Fitting a helical minibinder to a CENP-V/GFA domain

The site on this eukaryotic CENP-V/GFA domain-containing protein posed a problem in polar recognition. Its loops and strands placed acidic side chains near arginines, alongside a tryptophan and exposed backbone groups, so a binder had to accommodate both signs of charge within a small area. The structures and outcomes described here all came from computational prediction, and binding was never measured.

Target sequence: MTTSIPDTPTFIPPNNSLTHDGWSNEDEATATCFCGKVQIVFPLKSPGLANTFLCNCTDCRKVTASMFATNFTTRDSHTRFSRGEDHLTLFVQDQTTTTGKNMINGFCKTCGTLMYRKSEGFEGMKFLRVGTVDDFKLHDTVLKPQHEQFVGCRVGWWSGVDDAKKYEKMME

Starting 73-residue binder: GELEKVMQDFRNFEKQNKKRLAGIERYYSEEAAAGEKSPEALRAQLMNSLREFRRNAMKQFGKIMEKLEEVLA

Predicted complex (target, then binder):
């Protein structure tokens, strides 16, 4: 007697955007919006890749439409758009931040994928979204969150990221 | 052996890059059919996508050649 198996075994392909043209190598990788119109090439190594973090704050929950955001910080000097920078809709938060600094949220204007956030307080940096990264193996390795912010805001049915350094607010 | 591992890396390289080129082709075919961008803008964007593809493919190929040199040393 065989047990019931789910209708479809889930394989997470290395490239899950609709365009299927994402790539990675030892130095760089791509992040692509769902529809494929916006693509970013970003660094996998220091100093271009500064950190990886998960944020539980309420702004992140709203802008991501999820209970937390998984992010990584890259330097603008090592980050570029291979296409679609002009295809972003920008949402600027200028009245809700605790620092008074603007936060810019860059969404693909076609599919709505949040490609990056950028803070006036972190000049020369972008906060990219782990879920946009085309090589899913990086989600579990290089881009695994090493820091967890706003742990007091964490939704109650989840205990956080194992082995990540915990912060009541932002890391420094 | 070691040579078999290098040949597997090459087959993976070929498979993945064939898929990526097909993705680029499909994307730009769909963009052209949508008619939202000028031919000049599409050509520039396609060229940039192909340059990024080539740069990554050459880096990957270089890694395979390095491994082959180690096997032959």
């Amino acid at each position: 007697m065989t047990t019931s198996i789910p209708d479809t075994p889930t394989f997470i392909p290395p490239n899950n955007s609709l365009t299927h043209d994402g790539w990675s190598n030892e130095d760089e990788a791509t992040a692509t919006c769902f529809c494929g119109k916006v693509q970013i090439v970003f660094p996998l190594k220091s100093p271009g890749l500064a950190n990886t973090f998960l944020c539980n704050c309420t702004d992140c929950r709203k802008v991501t439409a999820s209970m937390f955001a998984t992010n990584f910080t890259t330097r603008d000097s090592h980050t570029r758009f291979s296409r679609g920078e002009d295809h972003l809709t920008l949402f600027v938060q200028d009245q809700t931040t605790t620092t008074g600094k603007n936060m810019i949220n860059g969404f693909c204007k076609t599919c709505g994928t949040l490609m990056y956030r950028k803070s006036e307080g972190f000049e020369g940096m972008k906060f990219l979204r782990v879920g946009t990264v085309d090589d899913f193996k990086l989600h579990d390795t290089v881009l695994k969150p090493q820091h967890e912010q706003f742990v007091g805001c964490r939704v109650g049915w989840w205990s956080g990221v194992d082995d990540a350094k915990k912060y009541e607010k932002m890391m420094e | 052996g070691e040579l078999e591992k290098v040949m597997q890396d090459f087959r993976n390289f070929e498979k993945q890059n064939k898929k990526r080129l097909a993705g680029i082709e499909r994307y730009y075919s769909e963009e052209a059919a949508a008619g939202e961008k000028s031919p000049e803008a599409l050509r520039a964007q396609l060229m940039n996508s192909l340059r990024e593809f080539r740069r990554n493919a050459m880096k990957q190929f270089g890694k395979i050649m390095e491994k082959l040199e180690e096997v032959l040393a």

In the starting model, the binder's first helix lay against target residues including Thr19, Asp21 and Trp23. Its second helix ran from the target's strand residues Arg80, Ser82 and Arg83 to the acidic stretch from Glu26 to Glu28. Each trial was made from, and compared with, the best design so far, called the baseline.

1. E52K was predicted to be strongly deleterious. Binder Glu52, in helix 2, had formed a salt bridge with target Arg80, whereas the lysine variant could not be placed on the target reliably. Reversing the charge probably turned an attraction into a repulsion. The starting design remained the baseline.

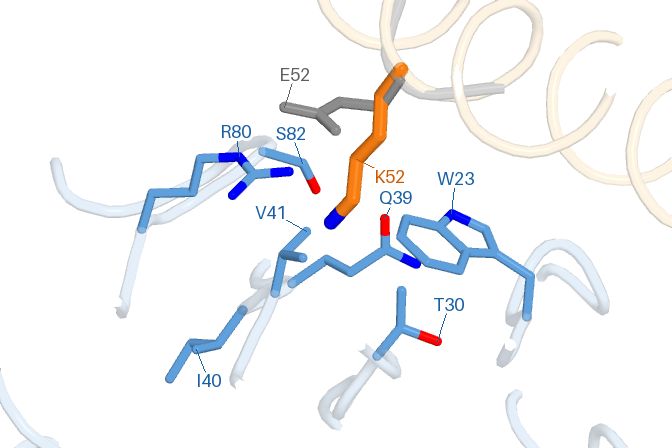
E52K laid onto the earlier design's pose near target Trp23, Val41, Arg80 and Ser82, with the old side chain gray, the new one orange and target residues blue. In every panel, a dashed line is a polar contact in that particular model; the discussion ignores those that don't recur across predictions.

2. R26K+E52A was also predicted to be severely damaging, and was discarded. Binder Arg26, in helix 1, had only grazed target Leu18, Thr19 and His20, while Glu52 had paired with target Arg80. No dependable binding mode emerged. Loss of the salt bridge was the likelier cause, although the two mutations were not separated.

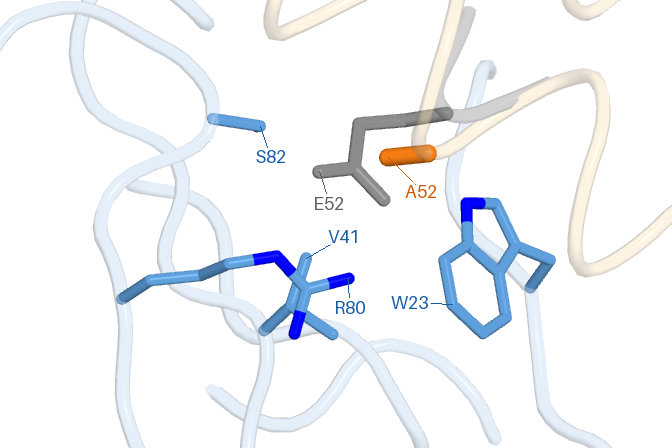
E52A beside target Trp23, Val41, Arg80 and Ser82.

3. For R55E, the predicted effect was strongly deleterious. Binder Arg55, in helix 2, had formed a salt bridge with target Glu28 while lying near the like charge of target Arg80. With glutamate, the binder's placement became uncertain, suggesting that opposing Glu28 cost more than any attraction to Arg80 could repay. Arginine was retained.

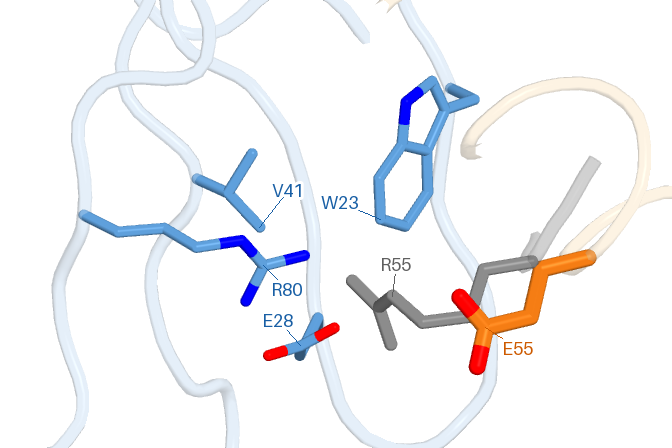
R55E with target Trp23, Glu28, Val41 and Arg80.

4. Y27L was predicted to be beneficial and entered the baseline. The helix 1 tyrosine had rested against target Thr19, Gly36, Lys37 and Arg83, of which leucine kept Thr19 and Arg83. The binder shifted, and its Glu31 lost a salt bridge to target Lys37. The smaller side chain may have let the helix settle more favorably despite these losses.

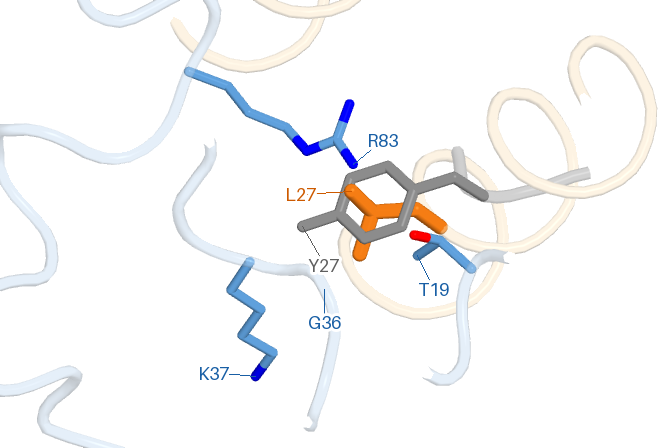
Y27L among target Thr19, Gly36, Lys37 and Arg83.

5. K19L, in helix 1, was predicted to be deleterious and was not kept. Lysine had packed against target His20, which leucine scarcely reached. Binder Arg20 gained packing and a backbone-to-backbone hydrogen bond with that histidine, apparently without compensating. A long, unbranched chain may have suited the ring better.

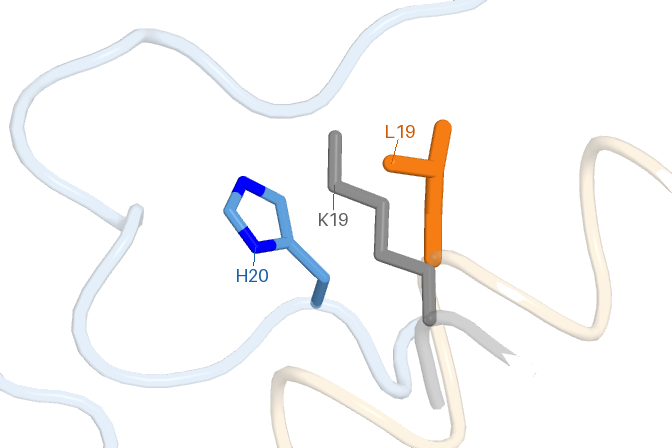
K19L next to target His20.

6. R55E, now made in the leucine-containing baseline, was again predicted to be severely damaging. The salt bridge to target Glu28 was removed, and no credible complex resulted. Failure in both backgrounds supported a preference for positive charge here, and the baseline stood.

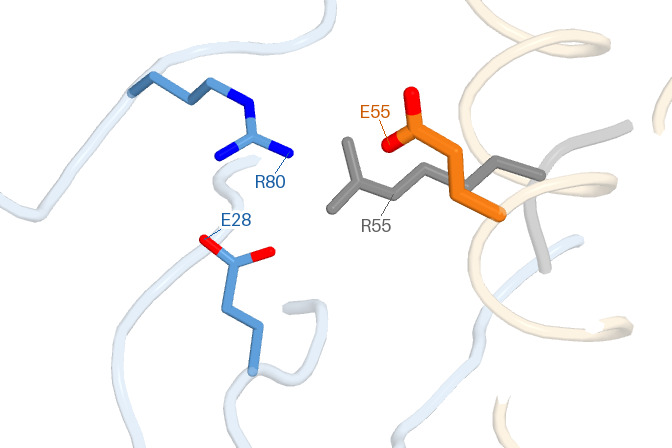
R55E near target Glu28 and Arg80.

7. S49T was predicted to be advantageous and was carried forward. The helix 2 serine had brushed target Ser82 and Arg83. Threonine also reached target Asp21 lightly, and binder Glu52 gained packing against target Val41. The added methyl group may have adjusted how the helix sat on the strands.

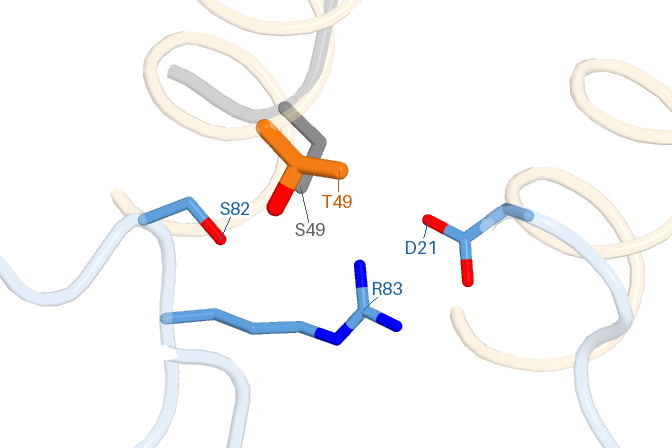
S49T with target Asp21, Ser82 and Arg83.

8. Together, Q45E+Q60M in helix 2 were predicted to be beneficial, and both joined the baseline. Binder residue 45 still lay against target Arg83 but now brought a negative charge near target Asp86, which lost its salt bridge with the binder's loop residue Lys37. Binder residue 60 exchanged a hydrogen bond to the backbone of target Ser24 for packing against target Asn25. Either the acid beside an arginine or the methionine contact could have supplied the gain.

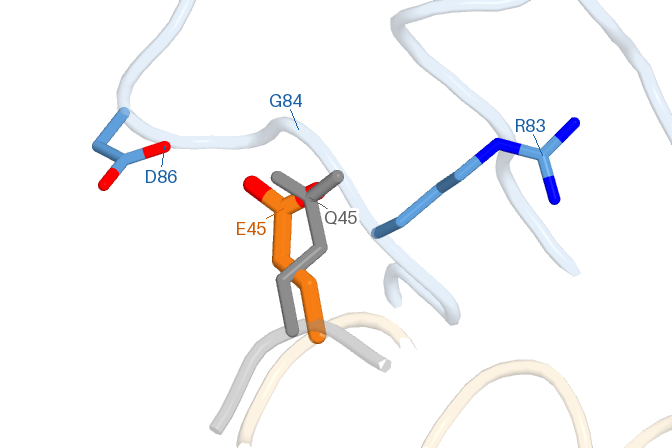
Q45E beside target Arg83, Gly84 and Asp86.

9. E45D was predicted to be neutral, so glutamate stayed. Aspartate preserved both the contact with target Arg83 and the proximity to target Asp86, while binder Thr49 gained a hydrogen bond to that arginine. The length of the acidic side chain seemed to matter little.

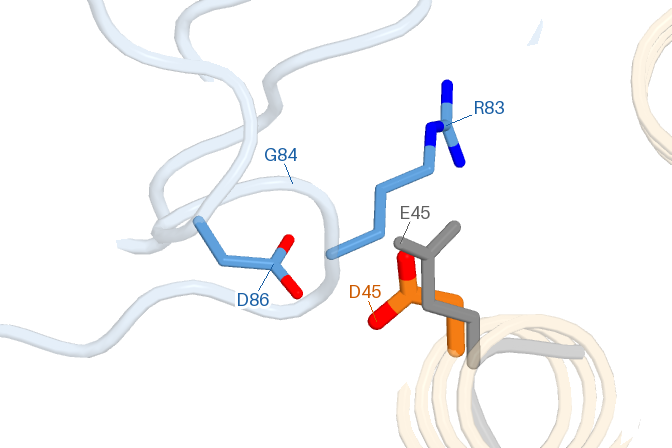
E45D beside target Arg83, Gly84 and Asp86.

10. E45Q+T49S, which restored two starting residues, was predicted to be deleterious and was dropped. Glutamine still met target Arg83 and removed the like charge near target Asp86. However, serine lost the light contact with target Asp21, and binder Glu31 ceased to pack against target Lys37. This suggested that binder Glu45, Thr49 or both were useful.

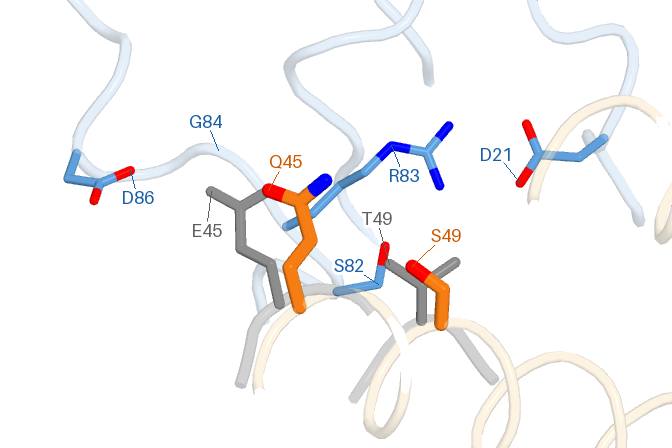
E45Q+T49S with target Asp21, Ser82, Arg83 and Asp86.

11. A damaging effect was predicted for K19N+R26Q, leaving the baseline unchanged. Asparagine made only marginal contact with target His20, where lysine had packed. Binder Arg26 had by now formed a hydrogen bond to the backbone of target Leu18, whereas glutamine found no lasting partner. Shortening either side chain could have been responsible.

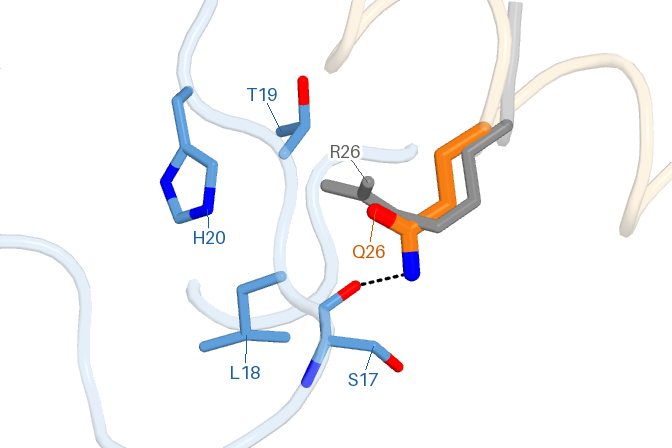
R26Q near target Ser17, Leu18, Thr19 and His20.

12. E52M was predicted to be strongly deleterious and was rejected. Methionine still lay against target Arg80 and Ser82, but lost the salt bridge and the contact with target Val41. Binder Lys59 also stopped packing against target Asn25. Alongside the lysine and alanine variants, this implied that the position needed its carboxylate, which nonpolar bulk could not replace.

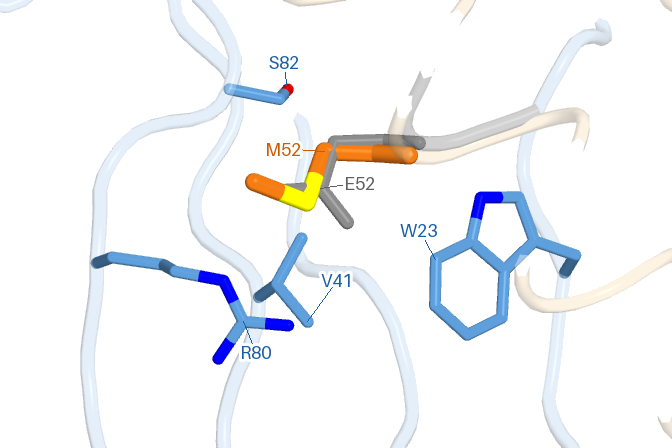
E52M among target Trp23, Val41, Arg80 and Ser82.

13. The triple mutation E14D+K19M+L46R was predicted to be advantageous and became the baseline. Binder positions 14 in helix 1 and 46 in helix 2 had no persistent target contact before or after. Methionine, long and unbranched like lysine, preserved the packing against target His20, and binder Lys37 regained its salt bridge with target Asp86. The gain could not be assigned to any one mutation.

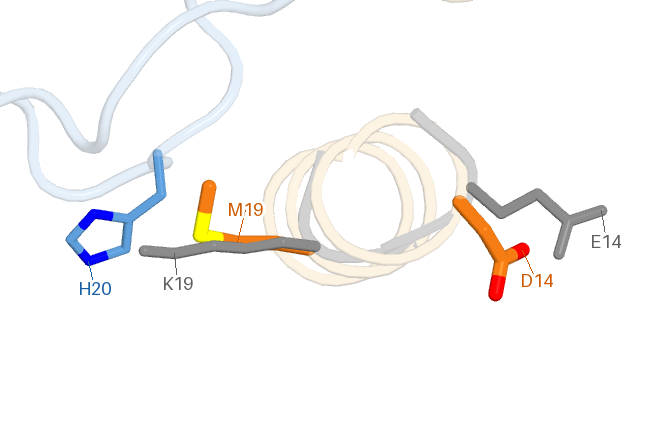
K19M and E14D, shown with target His20.

14. E25A was predicted to be tolerated, with no appreciable change, and was not adopted. Neither side chain at this helix 1 position engaged the target consistently, which probably explained the indifference.

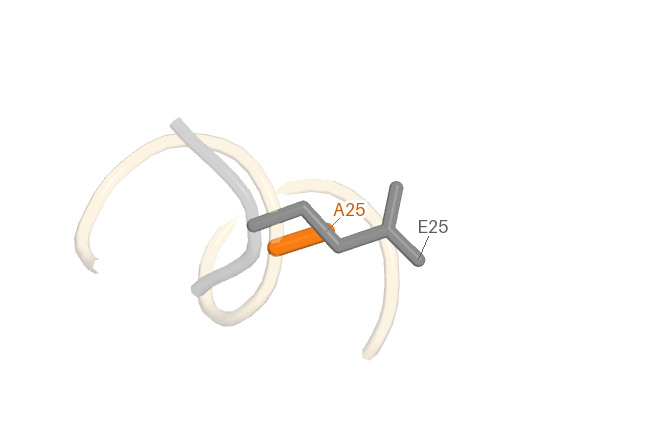
E25A, with no target residue close enough to be drawn.

15. N48E was predicted to be severely damaging and was set aside. Binder Asn48, in helix 2, had hydrogen-bonded to the backbone of target Ser82. Glutamate merely rested against that residue, and binder Glu52 lost its packing against target Arg80. An amide can donate a hydrogen bond whereas a carboxylate cannot, a plausible reason for the loss.

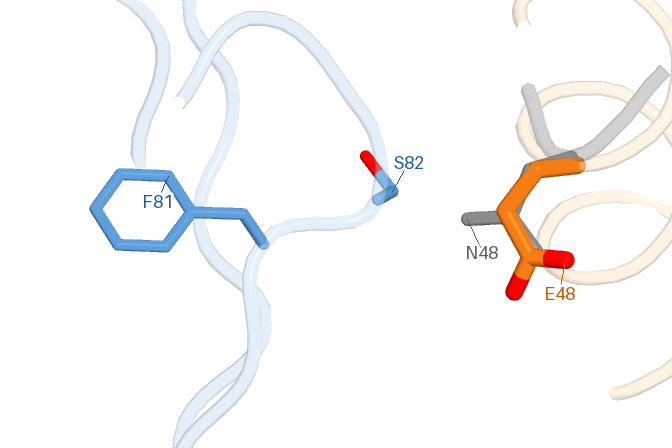
N48E next to target Phe81 and Ser82.

The best design overall came from trial 13 and carried E14D+K19M+Y27L+Q45E+L46R+S49T+Q60M. It was predicted to be far better than the start, and its interface was modelled with confidence.

Final sequence: GELEKVMQDFRNFDKQNKMRLAGIERLYSEEAAAGEKSPEALRAERMNTLREFRRNAMKMFGKIMEKLEEVLA

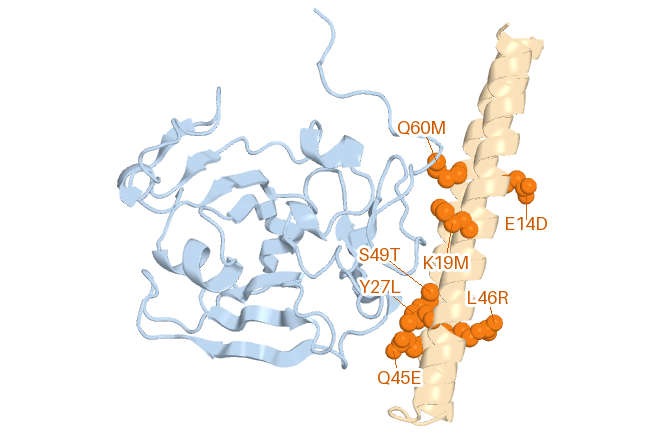
The final complex, with the target pale blue, the binder pale orange and side chains that differ from the start as orange spheres.

The predictions favored, above all, three polar residues on binder helix 2: glutamate at 52 to pair with target Arg80, arginine at 55 to pair with target Glu28, and asparagine at 48 to bond with the backbone of target Ser82. On helix 1, they favored leucine over tyrosine at 27 and a long, unbranched residue at 19 against target His20. Threonine was preferred to serine at binder position 49, and an acid at 45 was favored in combination with methionine at 60. Binder Arg20, Ile24, Glu31, Lys37, Asn56, Lys59 and Lys63 completed the modelled interface but were never varied. The changes to avoid, by these predictions, were removing the acid at 52, placing glutamate at 48 or 55, and using a shorter, branched side chain at 19.